The target was a response regulator receiver protein from Cyanophyceae, possibly a single domain of it: MREPNKTPLIVVEDSDEDFEVLQLFMEDMAVANPIYRFTTGDKALDFLYRGQYKSAETATWPSMILLDLNLPGTDGREVLERLKQDEQFREIPIVIFTTNSDPRDIKFCYRKGANGYLIKPVRTEQFEKAVQAFVDYWLNTNTPPEWVELTGIE

The starting design was a 91-residue minibinder: EELETMELRVRASPEKIKIARNLLRGVLRFRRQSVRESGEESGELEMTLEVISDTELYIRITTTDREDIRIMRRVVKHLRRKGIEVESREA

Modelled complex:
């Protein structure tokens, strides 16, 4: 059941299999955030740039982006770079979640403002632990910028 | 060293069968990836996923690794929470 006033999590992941395994572990942790899944970088960018997140009438500002680098069309590294260069979107935390363990790509992502980098583990137990750590900190502990502003309205 | 077997019959609408199939394939793929990365063939793990129809799946797992059974129990619980009919038998 979705909690009122939980902000959306954006997941950019082209693999239906990986997304379903992610959902298994997130639901085990009772994640209440609405999840907007995109299978391409282009669709994720379109959603964000066409959104009404600057409008006072919208209450759906995303609190978090979980981003795979290996995407059809617009590469995940390009998605990261575009969002972190944009004054509107750069404040949204972006955590990379990918099989790519190349140290040069990891360094590139951090240089471009990634807020975390999770290498998808090869074992299911380790994958679960990675998802638990992501959920525990980024969804349940971290205070996103827009969430603080909403609390101040009272 | 004991072999454990788990069999699943999954029945749902075509849309929900796609969800179940993708989850099961994902779990199996991670398990096979782990074996390849370790450099071992798991001769003590047998996993069969059979697409019976667009509304039914059959899965059989035979393993000596209890973690495989534990994960599959969680898959069953998850699928049932989505309203997917799952008949499960363990031996």
């Amino acid at each position: 059941m979705r909690e009122p006033n939980k902000t959306p999590l954006i997941v950019v992941e082209d693999s239906d299999e990986d997304f379903e395994v992610l959902q298994l572990f997130m639901e085990d942790m009772a994640v209440a955030n609405p999840i907007y899944r995109f299978t391409t970088g282009d669709k994720a960018l379109d959603f964000l740039y066409r959104g009404q997140y600057k409008s006072a009438e919208t209450a759906t500002w995303p609190s978090m982006i979980l981003l795979d680098l290996n995407l059809p069309g617009t590469d995940g590294r390009e998605v990261l770079e575009r969002l972190k260069q944009d004054e509107q979107f750069r404040e949204i935390p972006i955590v990379i979640f990918t099989t790519n363990s190349d140290p040069r790509d990891i360094k590139f992502c951090y240089r471009k403002g990634a807020n975390g980098y999770l290498i998808k583990p090869v074992r299911t137990e380790q994958f679960e632990k990675a998802v638990q750590a992501f959920v525990d900190y980024w969804l349940n502990t971290n205070t996103p910028p827009e969430w603080v502003e909403l609390t101040g309205i009272e | 060293e004991e072999l454990e077997t788990m069999e699943l019959r999954v029945r749902a609408s075509p849309e929900k069968i796609k969800i179940a199939r993708n989850l099961l394939r994902g779990v199996l793929r991670f398990r096979r990836q782990s074996v390849r990365e370790s450099g071992e063939e798991s001769g003590e793990l047998e996993m069969t996923l059979e697409v019976i129809s667009d509304t039914e799946l059959y899965i059989r797992i035979t393993t000596t690794d209890r973690e495989d059974i534990r994960i599959m129990r969680r898959v069953v619980k998850h699928l049932r929470r989505k309203g997917i009919e799952v008949e499960s038998r363990e031996a």

The site combined an acidic helical stretch of the target, from Asp16 to Asp28, with hydrophobic Val21, Leu24, Phe25 and Phe127, and a loop running through Val122 and Arg123 to Thr124. The binder faced it with two helices. Every structure and binding outcome described here was computed by a predictive model, and none was measured.

Each mutant was compared with the parent sequence, the best design up to that point. All replacements were in the binder.

## Mutant 1: S34D, E37M

In the first helix, Ser34 hydrogen-bonded to target Arg123, and Glu37 lay against target Val122. Replacing them with aspartate and methionine brought a predicted gain, and this mutant became the parent sequence.

Asp34 hydrogen-bonded to target Thr124, including its backbone, while Met37 covered Val122 and Arg123. A carboxylate is a good acceptor for an exposed backbone amide, and methionine suits a nonpolar neighbour, so either could have helped. Binder Lys82 lost its salt bridge to target Glu27.

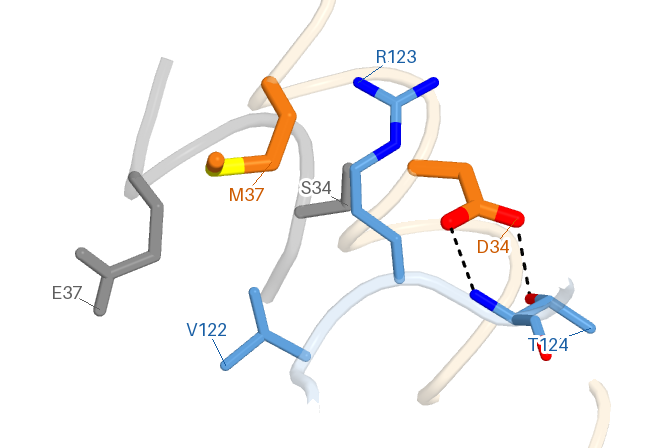
S34D and E37M beside target Val122, Arg123 and Thr124, with old side chains gray, new ones orange and target residues blue. The close-ups each come from a single predicted structure, whose polar contacts are dashed; a bond that most other predictions lack is treated as absent in the text.

## Mutant 2: F30T, Q33P, M37Y

Phe30 sat among target Val21, Val122, Thr124 and Phe127, while Gln33 touched Val122 and Met37 lay along the same loop. The mutant scored below the parent sequence.

Thr30 hydrogen-bonded to target Thr124 but left the hydrophobic residues, and Asp34 lost its own bonds to Thr124. Pro33 still touched Val122, though proline tends to distort helices, and Tyr37 found no stable partner. The new polar contacts apparently did not repay these costs.

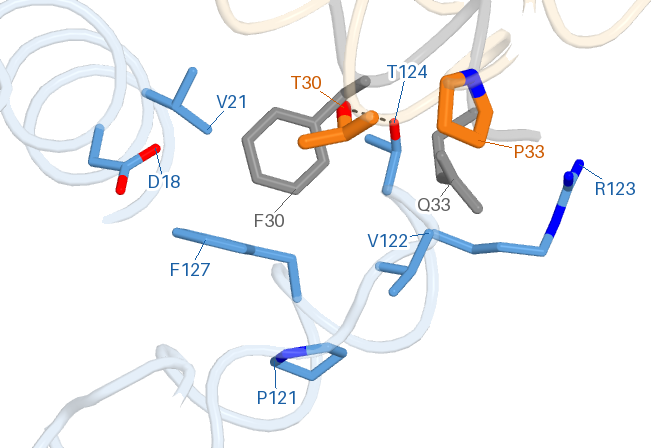
F30T and Q33P shown with target Val21, Val122, Thr124 and Phe127.

## Mutant 3: N22V, F30Y

Asn22 rested on target Asp16 and Glu17, and Phe30 occupied the hydrophobic patch around Phe127. With valine and tyrosine in their places, the predicted loss was large.

Val22 additionally reached target Glu20. Tyr30 hydrogen-bonded to target Asp18 and left Val21 and Thr124, while Asp34 also let go of Thr124. Satisfying the added hydroxyl may have shifted the helix, although valine's share of the loss was unknown.

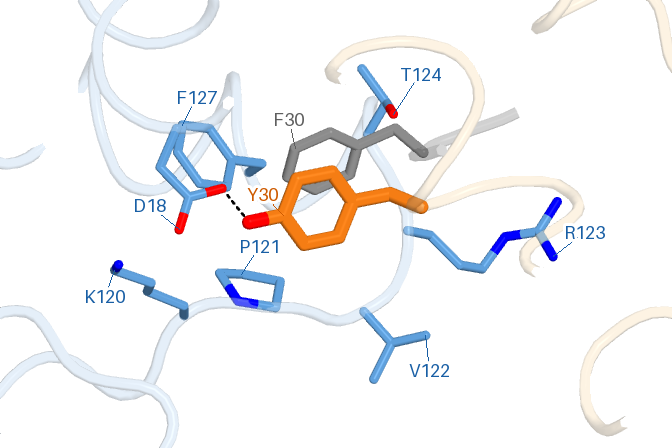
F30Y near target Asp18, Val122, Arg123 and Phe127.

## Mutant 4: L23I, I71L

Leu23 nestled against target Glu20, Val21 and Leu24, whereas Ile71, in the second helix, only grazed target Thr124. Exchanging these isomers was far inferior by the score.

Ile23 kept Glu20 but lost both hydrophobic partners, and Leu71 remained marginal. Isoleucine branches closer to the backbone than leucine, which probably denied it the same reach.

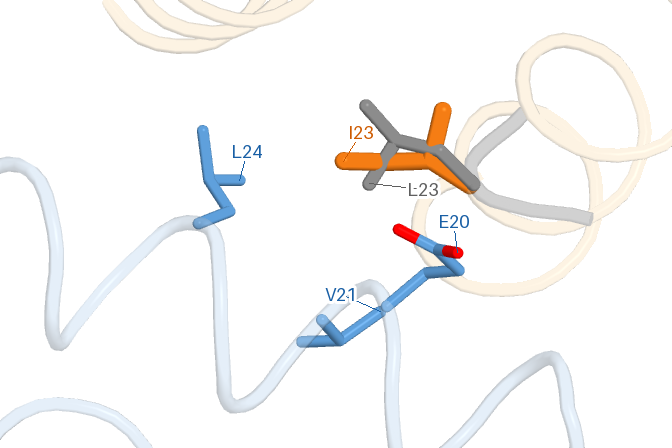
L23I facing target Glu20, Val21 and Leu24.

## Mutant 5: S38G, H78D

Ser38 brushed target Arg123. His78, in the second helix, leaned on target Leu24 and hydrogen-bonded to Glu27. The two replacements were predicted to destabilize the complex severely.

No reliable binding arrangement emerged, so new contacts could not be assigned. An aspartate beside target Glu27 would be expected to repel it, and glycine may have loosened the first helix.

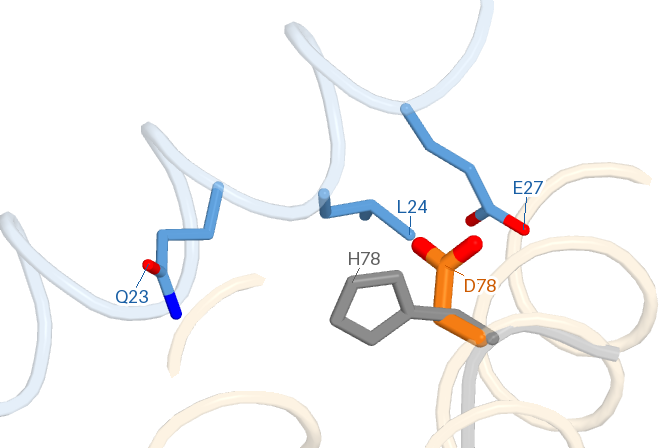
H78D laid onto the parent's pose beside target Gln23, Leu24 and Glu27.

## Mutant 6: L23K, M37L

Here Leu23, the partner of target Val21 and Leu24, became lysine, and Met37, on the target loop, became leucine. The mutant scored far below the parent sequence.

Leu37 preserved the loop contacts, and Lys23 formed a salt bridge with target Glu20 but abandoned Val21 and Leu24. An exposed ion pair was probably poor compensation for hydrophobic burial.

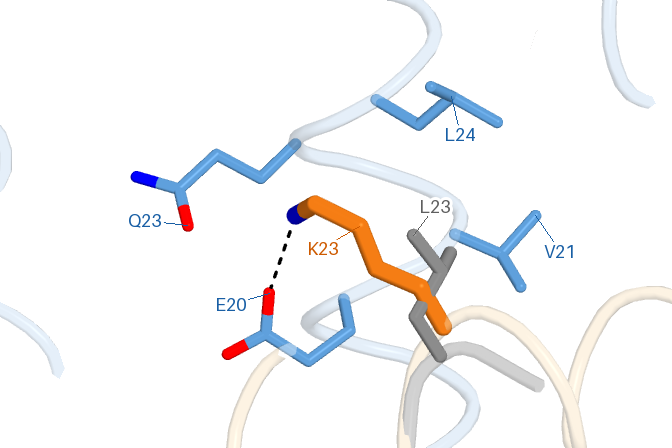
L23K with target Glu20, Val21, Gln23 and Leu24.

## Mutant 7: R31S, D34W, R81K

Asp34 hydrogen-bonded to target Thr124, which Arg31 scarcely reached, and Arg81 skimmed target Glu27 and Asp28. Together the replacements gave a predicted loss.

Trp34 lay on target Arg123 without the bonds to Thr124, and neither Ser31 nor Lys81 engaged firmly. Contacts appeared elsewhere, including a salt bridge from binder Asp65 to Arg123, but they seemingly could not replace the aspartate's anchoring.

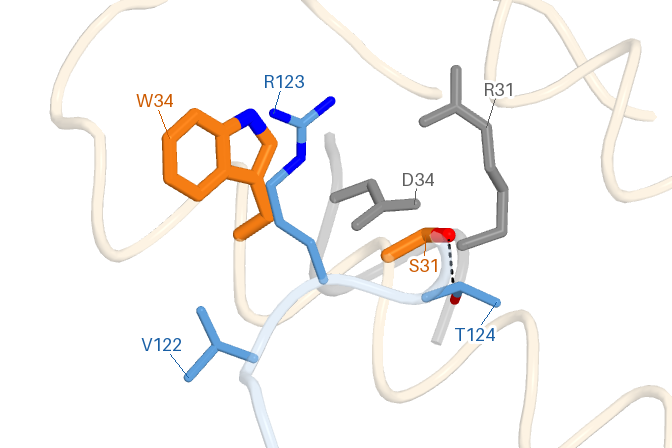
D34W and R31S alongside target Val122, Arg123 and Thr124.

## Mutant 8: N22A, F30L, K82R

Asn22 contacted target Asp16 and Glu17, Phe30 lay between Val21 and Phe127, and Lys82 only just reached target Gln23. This combination was superior by the score and became the new parent sequence.

Ala22 kept the same neighbours, Leu30 settled against target Phe25, Thr124 and Phe127, and Arg82 paired with target Glu20. Binder Ile71 also met Phe25. Alanine's helix preference, a better hydrophobic fit and the salt bridge were all plausible contributors, but none was tested alone.

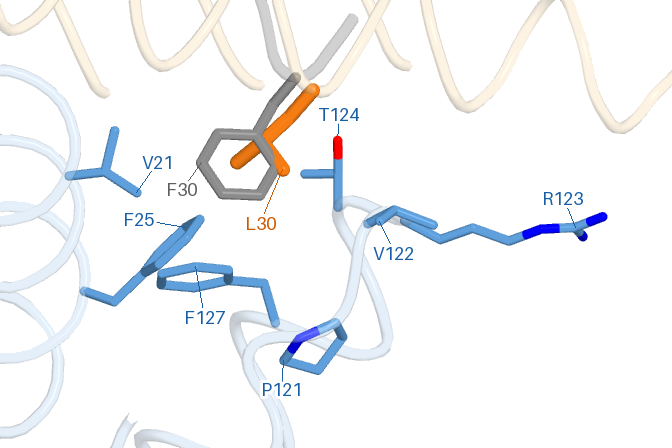
F30L among target Val21, Phe25, Thr124 and Phe127.

## Mutant 9: E4Y, I19A, V75S

Glu4, in a strand, had no lasting target contact, Ile19 rested on target Glu20, and Val75 grazed target Leu24. The mutant scored level with the parent sequence, which was retained.

Ala19 largely withdrew from Glu20, Tyr4 stayed away from the target and Ser75 remained peripheral. These side chains appeared to contribute little.

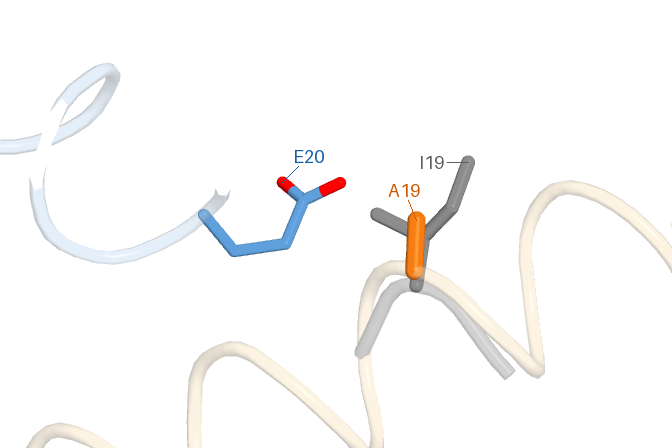
I19A next to target Glu20.

## Mutant 10: R31L, V51S

Arg31 lightly touched target Thr124, and Val51 lay in a strand with no steady partner on the target. The replacements brought no clear predicted change and were not kept.

Leu31 and Ser51 were just as uninvolved, which probably explained the tolerance. Binder Ile71 traded target Phe25 for Thr124 without evident cost.

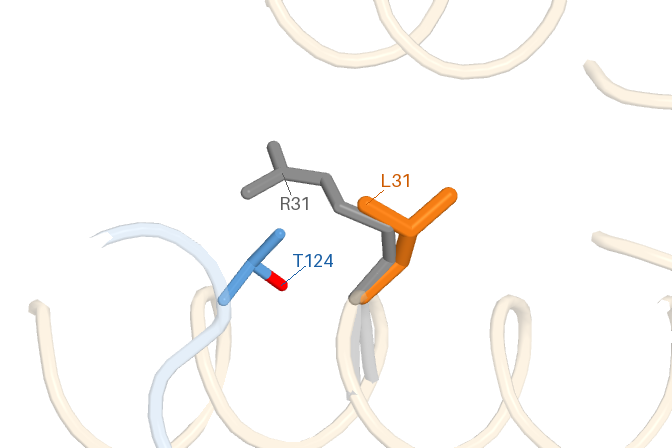
R31L next to target Thr124.

## Mutant 11: L30V, R81Q

Leu30 contacted target Phe25, Thr124 and Phe127, and Arg81 by now formed a salt bridge with target Glu27. A large predicted loss followed their replacement.

Val30 touched only Thr124, apparently too short to reach the aromatic rings, and neutral Gln81 disengaged. Hydrophobic packing and charge pairing were lost together, so their costs could not be separated.

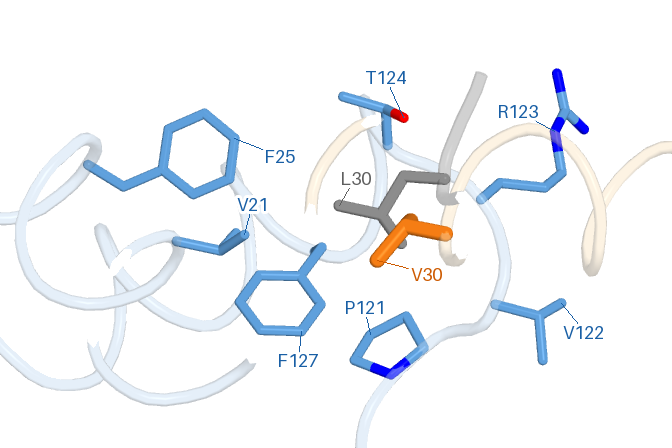
L30V shown with target Phe25, Thr124 and Phe127.

## Mutant 12: A22L, G26S, R81I

Ala22 sat against target Asp16 and Glu17, Gly26 lay near Glu17 and Val21, and Arg81 paired with Glu27. The mutant was far inferior by the score.

The model could not place it with confidence. Larger side chains at positions 22 and 26 may have crowded the target helix, and Ile81 could not form a salt bridge.

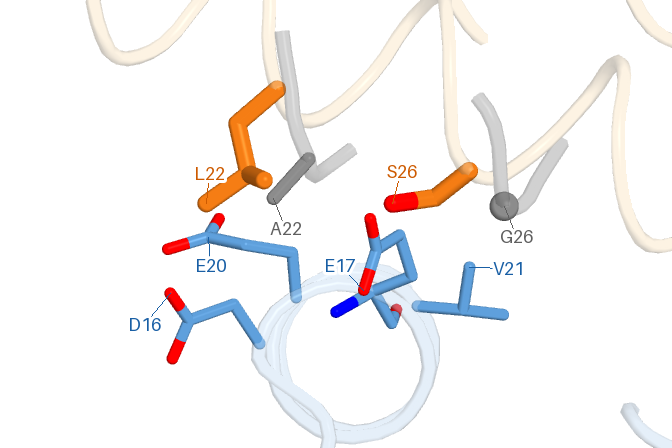
A22L and G26S opposite target Asp16, Glu17, Glu20 and Val21.

## Mutant 13: L23H, R25K, R82L

Leu23 covered target Val21 and Leu24, Arg25 lay on target Glu17, and Arg82 paired with Glu20. These replacements were predicted to destabilize the complex greatly.

Lys25 kept its contact, but Leu82 had none that lasted. His23 hydrogen-bonded to Glu20 and, like isoleucine and lysine before it, gave up Val21 and Leu24, the likeliest source of the loss.

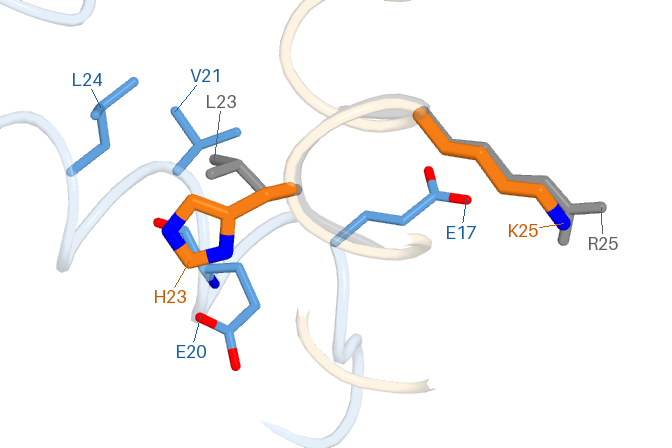
L23H and R25K with target Glu17, Glu20, Val21 and Leu24.

## Mutant 14: A22E, R81F

Ala22 bordered target Asp16 and Glu17, while Arg81 offered a positive charge to Glu27. With glutamate and phenylalanine there, the mutant scored below the parent sequence.

Glu22 put a negative charge beside those acidic neighbours, and Phe81 touched Glu27 without an ion pair. Both replacements probably worsened the electrostatic match.

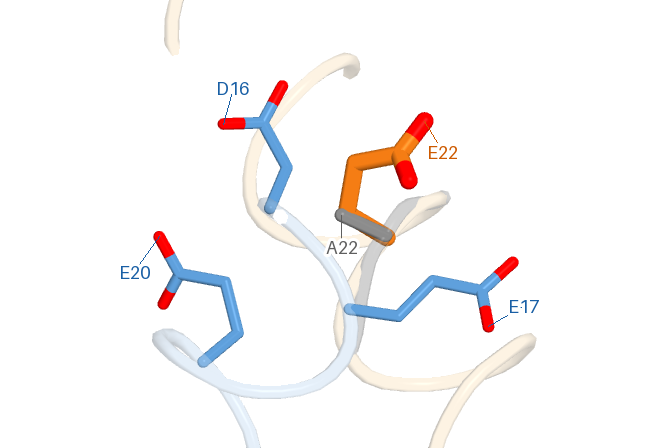
A22E beside target Asp16, Glu17 and Glu20.

## Mutant 15: M37Y, R82K

Met37 lay across target Val122 and Arg123, and Arg82 held its salt bridge to Glu20. The mutant was about equal by the score, and the parent sequence stayed.

Tyr37 kept the loop contacts this time, suggesting that tyrosine need not have caused the loss in mutant 2. Lys82 only skimmed target Glu20 and Gln23, so the salt bridge seemed dispensable.

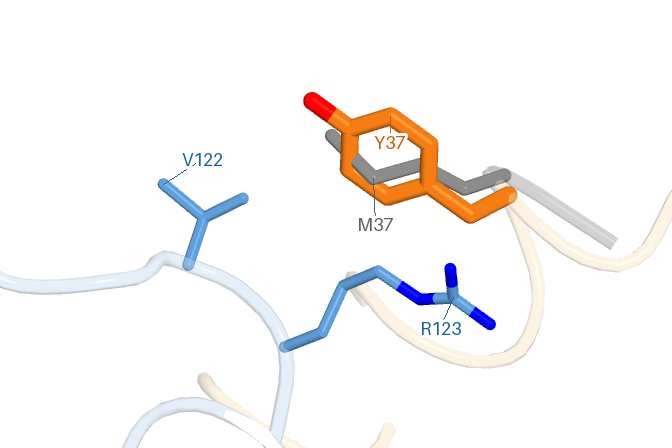
M37Y against target Val122 and Arg123.

## Mutant 16: R25K, V27N, R31A

Arg25 rested on target Glu17, while Val27 brushed target Val21 and Leu24, and Arg31 brushed Thr124. The predicted loss was severe.

No dependable pose was obtained, and the parent's light contacts did not explain so large an effect. One possibility was that polar Asn27 fitted badly beside the hydrophobic patch.

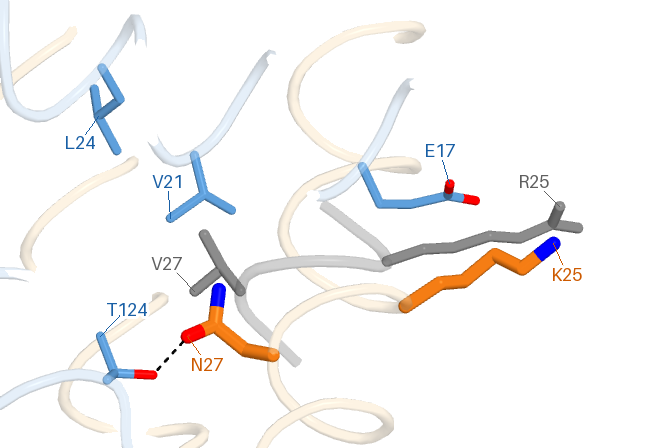
R25K and V27N near target Glu17, Val21, Leu24 and Thr124.

## Mutant 17: L23A, L30P

Leu23 engaged target Val21 and Leu24, and Leu30 engaged Phe25 and Phe127. The mutant scored far below the parent sequence.

Ala23 hardly reached the target, Pro30 touched only Val122, and Asp34 lost its hold on target Thr124. Removing both leucines likely stripped the interface of its hydrophobic centre, and proline may also have bent the helix.

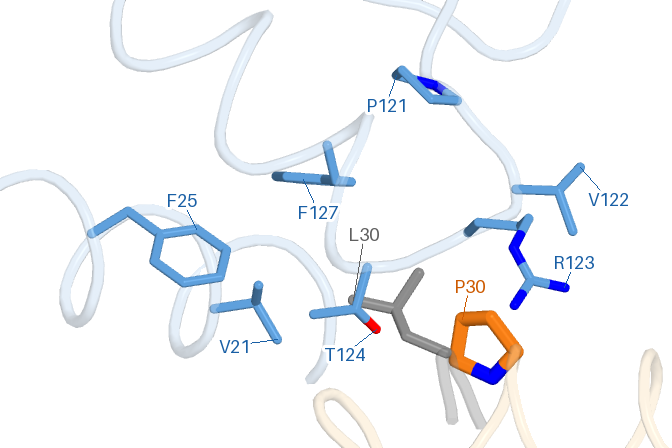
L30P shown with target Phe25, Val122, Thr124 and Phe127.

## Mutant 18: V27R, M37I, R82V

Val27 lay at the edge of target Val21 and Leu24, Met37 covered the loop, and Arg82 paired with Glu20. This set was predicted to destabilize the complex strongly.

Its binding geometry was too uncertain to interpret. A bulky, charged Arg27 beside nonpolar residues was a plausible cause, though the other replacements could have contributed.

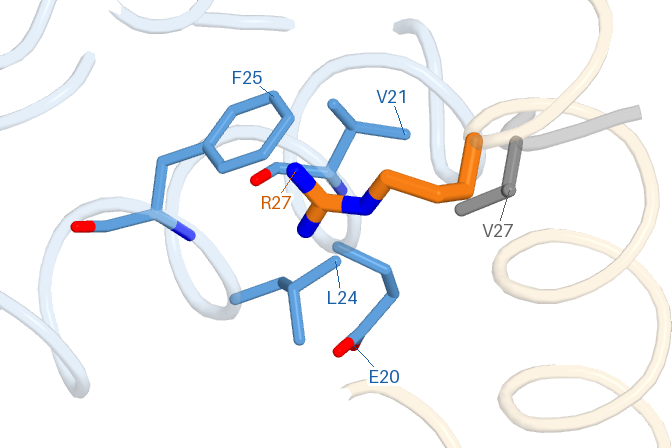
V27R laid onto the parent's pose near target Glu20, Val21, Leu24 and Phe25.

## The final design and its target

The best design was mutant 8, which carried N22A, F30L, S34D, E37M and K82R. It scored above the starting design and had a confidently predicted interface.

Its sequence was: EELETMELRVRASPEKIKIARALLRGVLRLRRQDVRMSGEESGELEMTLEVISDTELYIRITTTDREDIRIMRRVVKHLRRRGIEVESREA

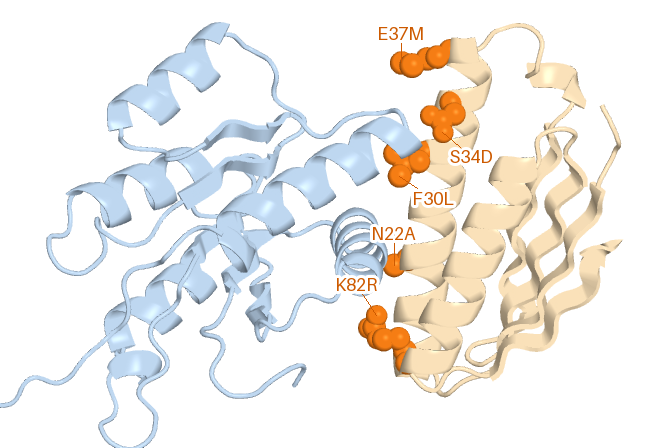
The final complex, with the target pale blue, the binder pale orange and side chains that differ from the start as orange spheres.

The predictions favored leucines at binder positions 23 and 30, covering target Val21, Leu24, Phe25 and Phe127. They also favored Asp34 hydrogen-bonding to target Thr124, with a largely nonpolar residue at 37, such as methionine or tyrosine, along the loop.

Around this centre, the preferred design matched the target's acidic residues with Arg29 at Glu17 and Asp18, Arg74 at Glu128, and His78 and Arg81 at Glu27, although Arg29 and Arg74 were never varied. It kept positions 22 and 26 small and position 27 nonpolar. Positions 19, 31 and 75 looked more forgiving, and 82 accepted lysine or arginine.

The predictions argued against acidic side chains facing the acidic helix, prolines within the first helix, and short, beta-branched or polar substitutes for the two leucines, even when these made new hydrogen bonds or salt bridges. Since every mutant combined replacements, each of these preferences remained an inference.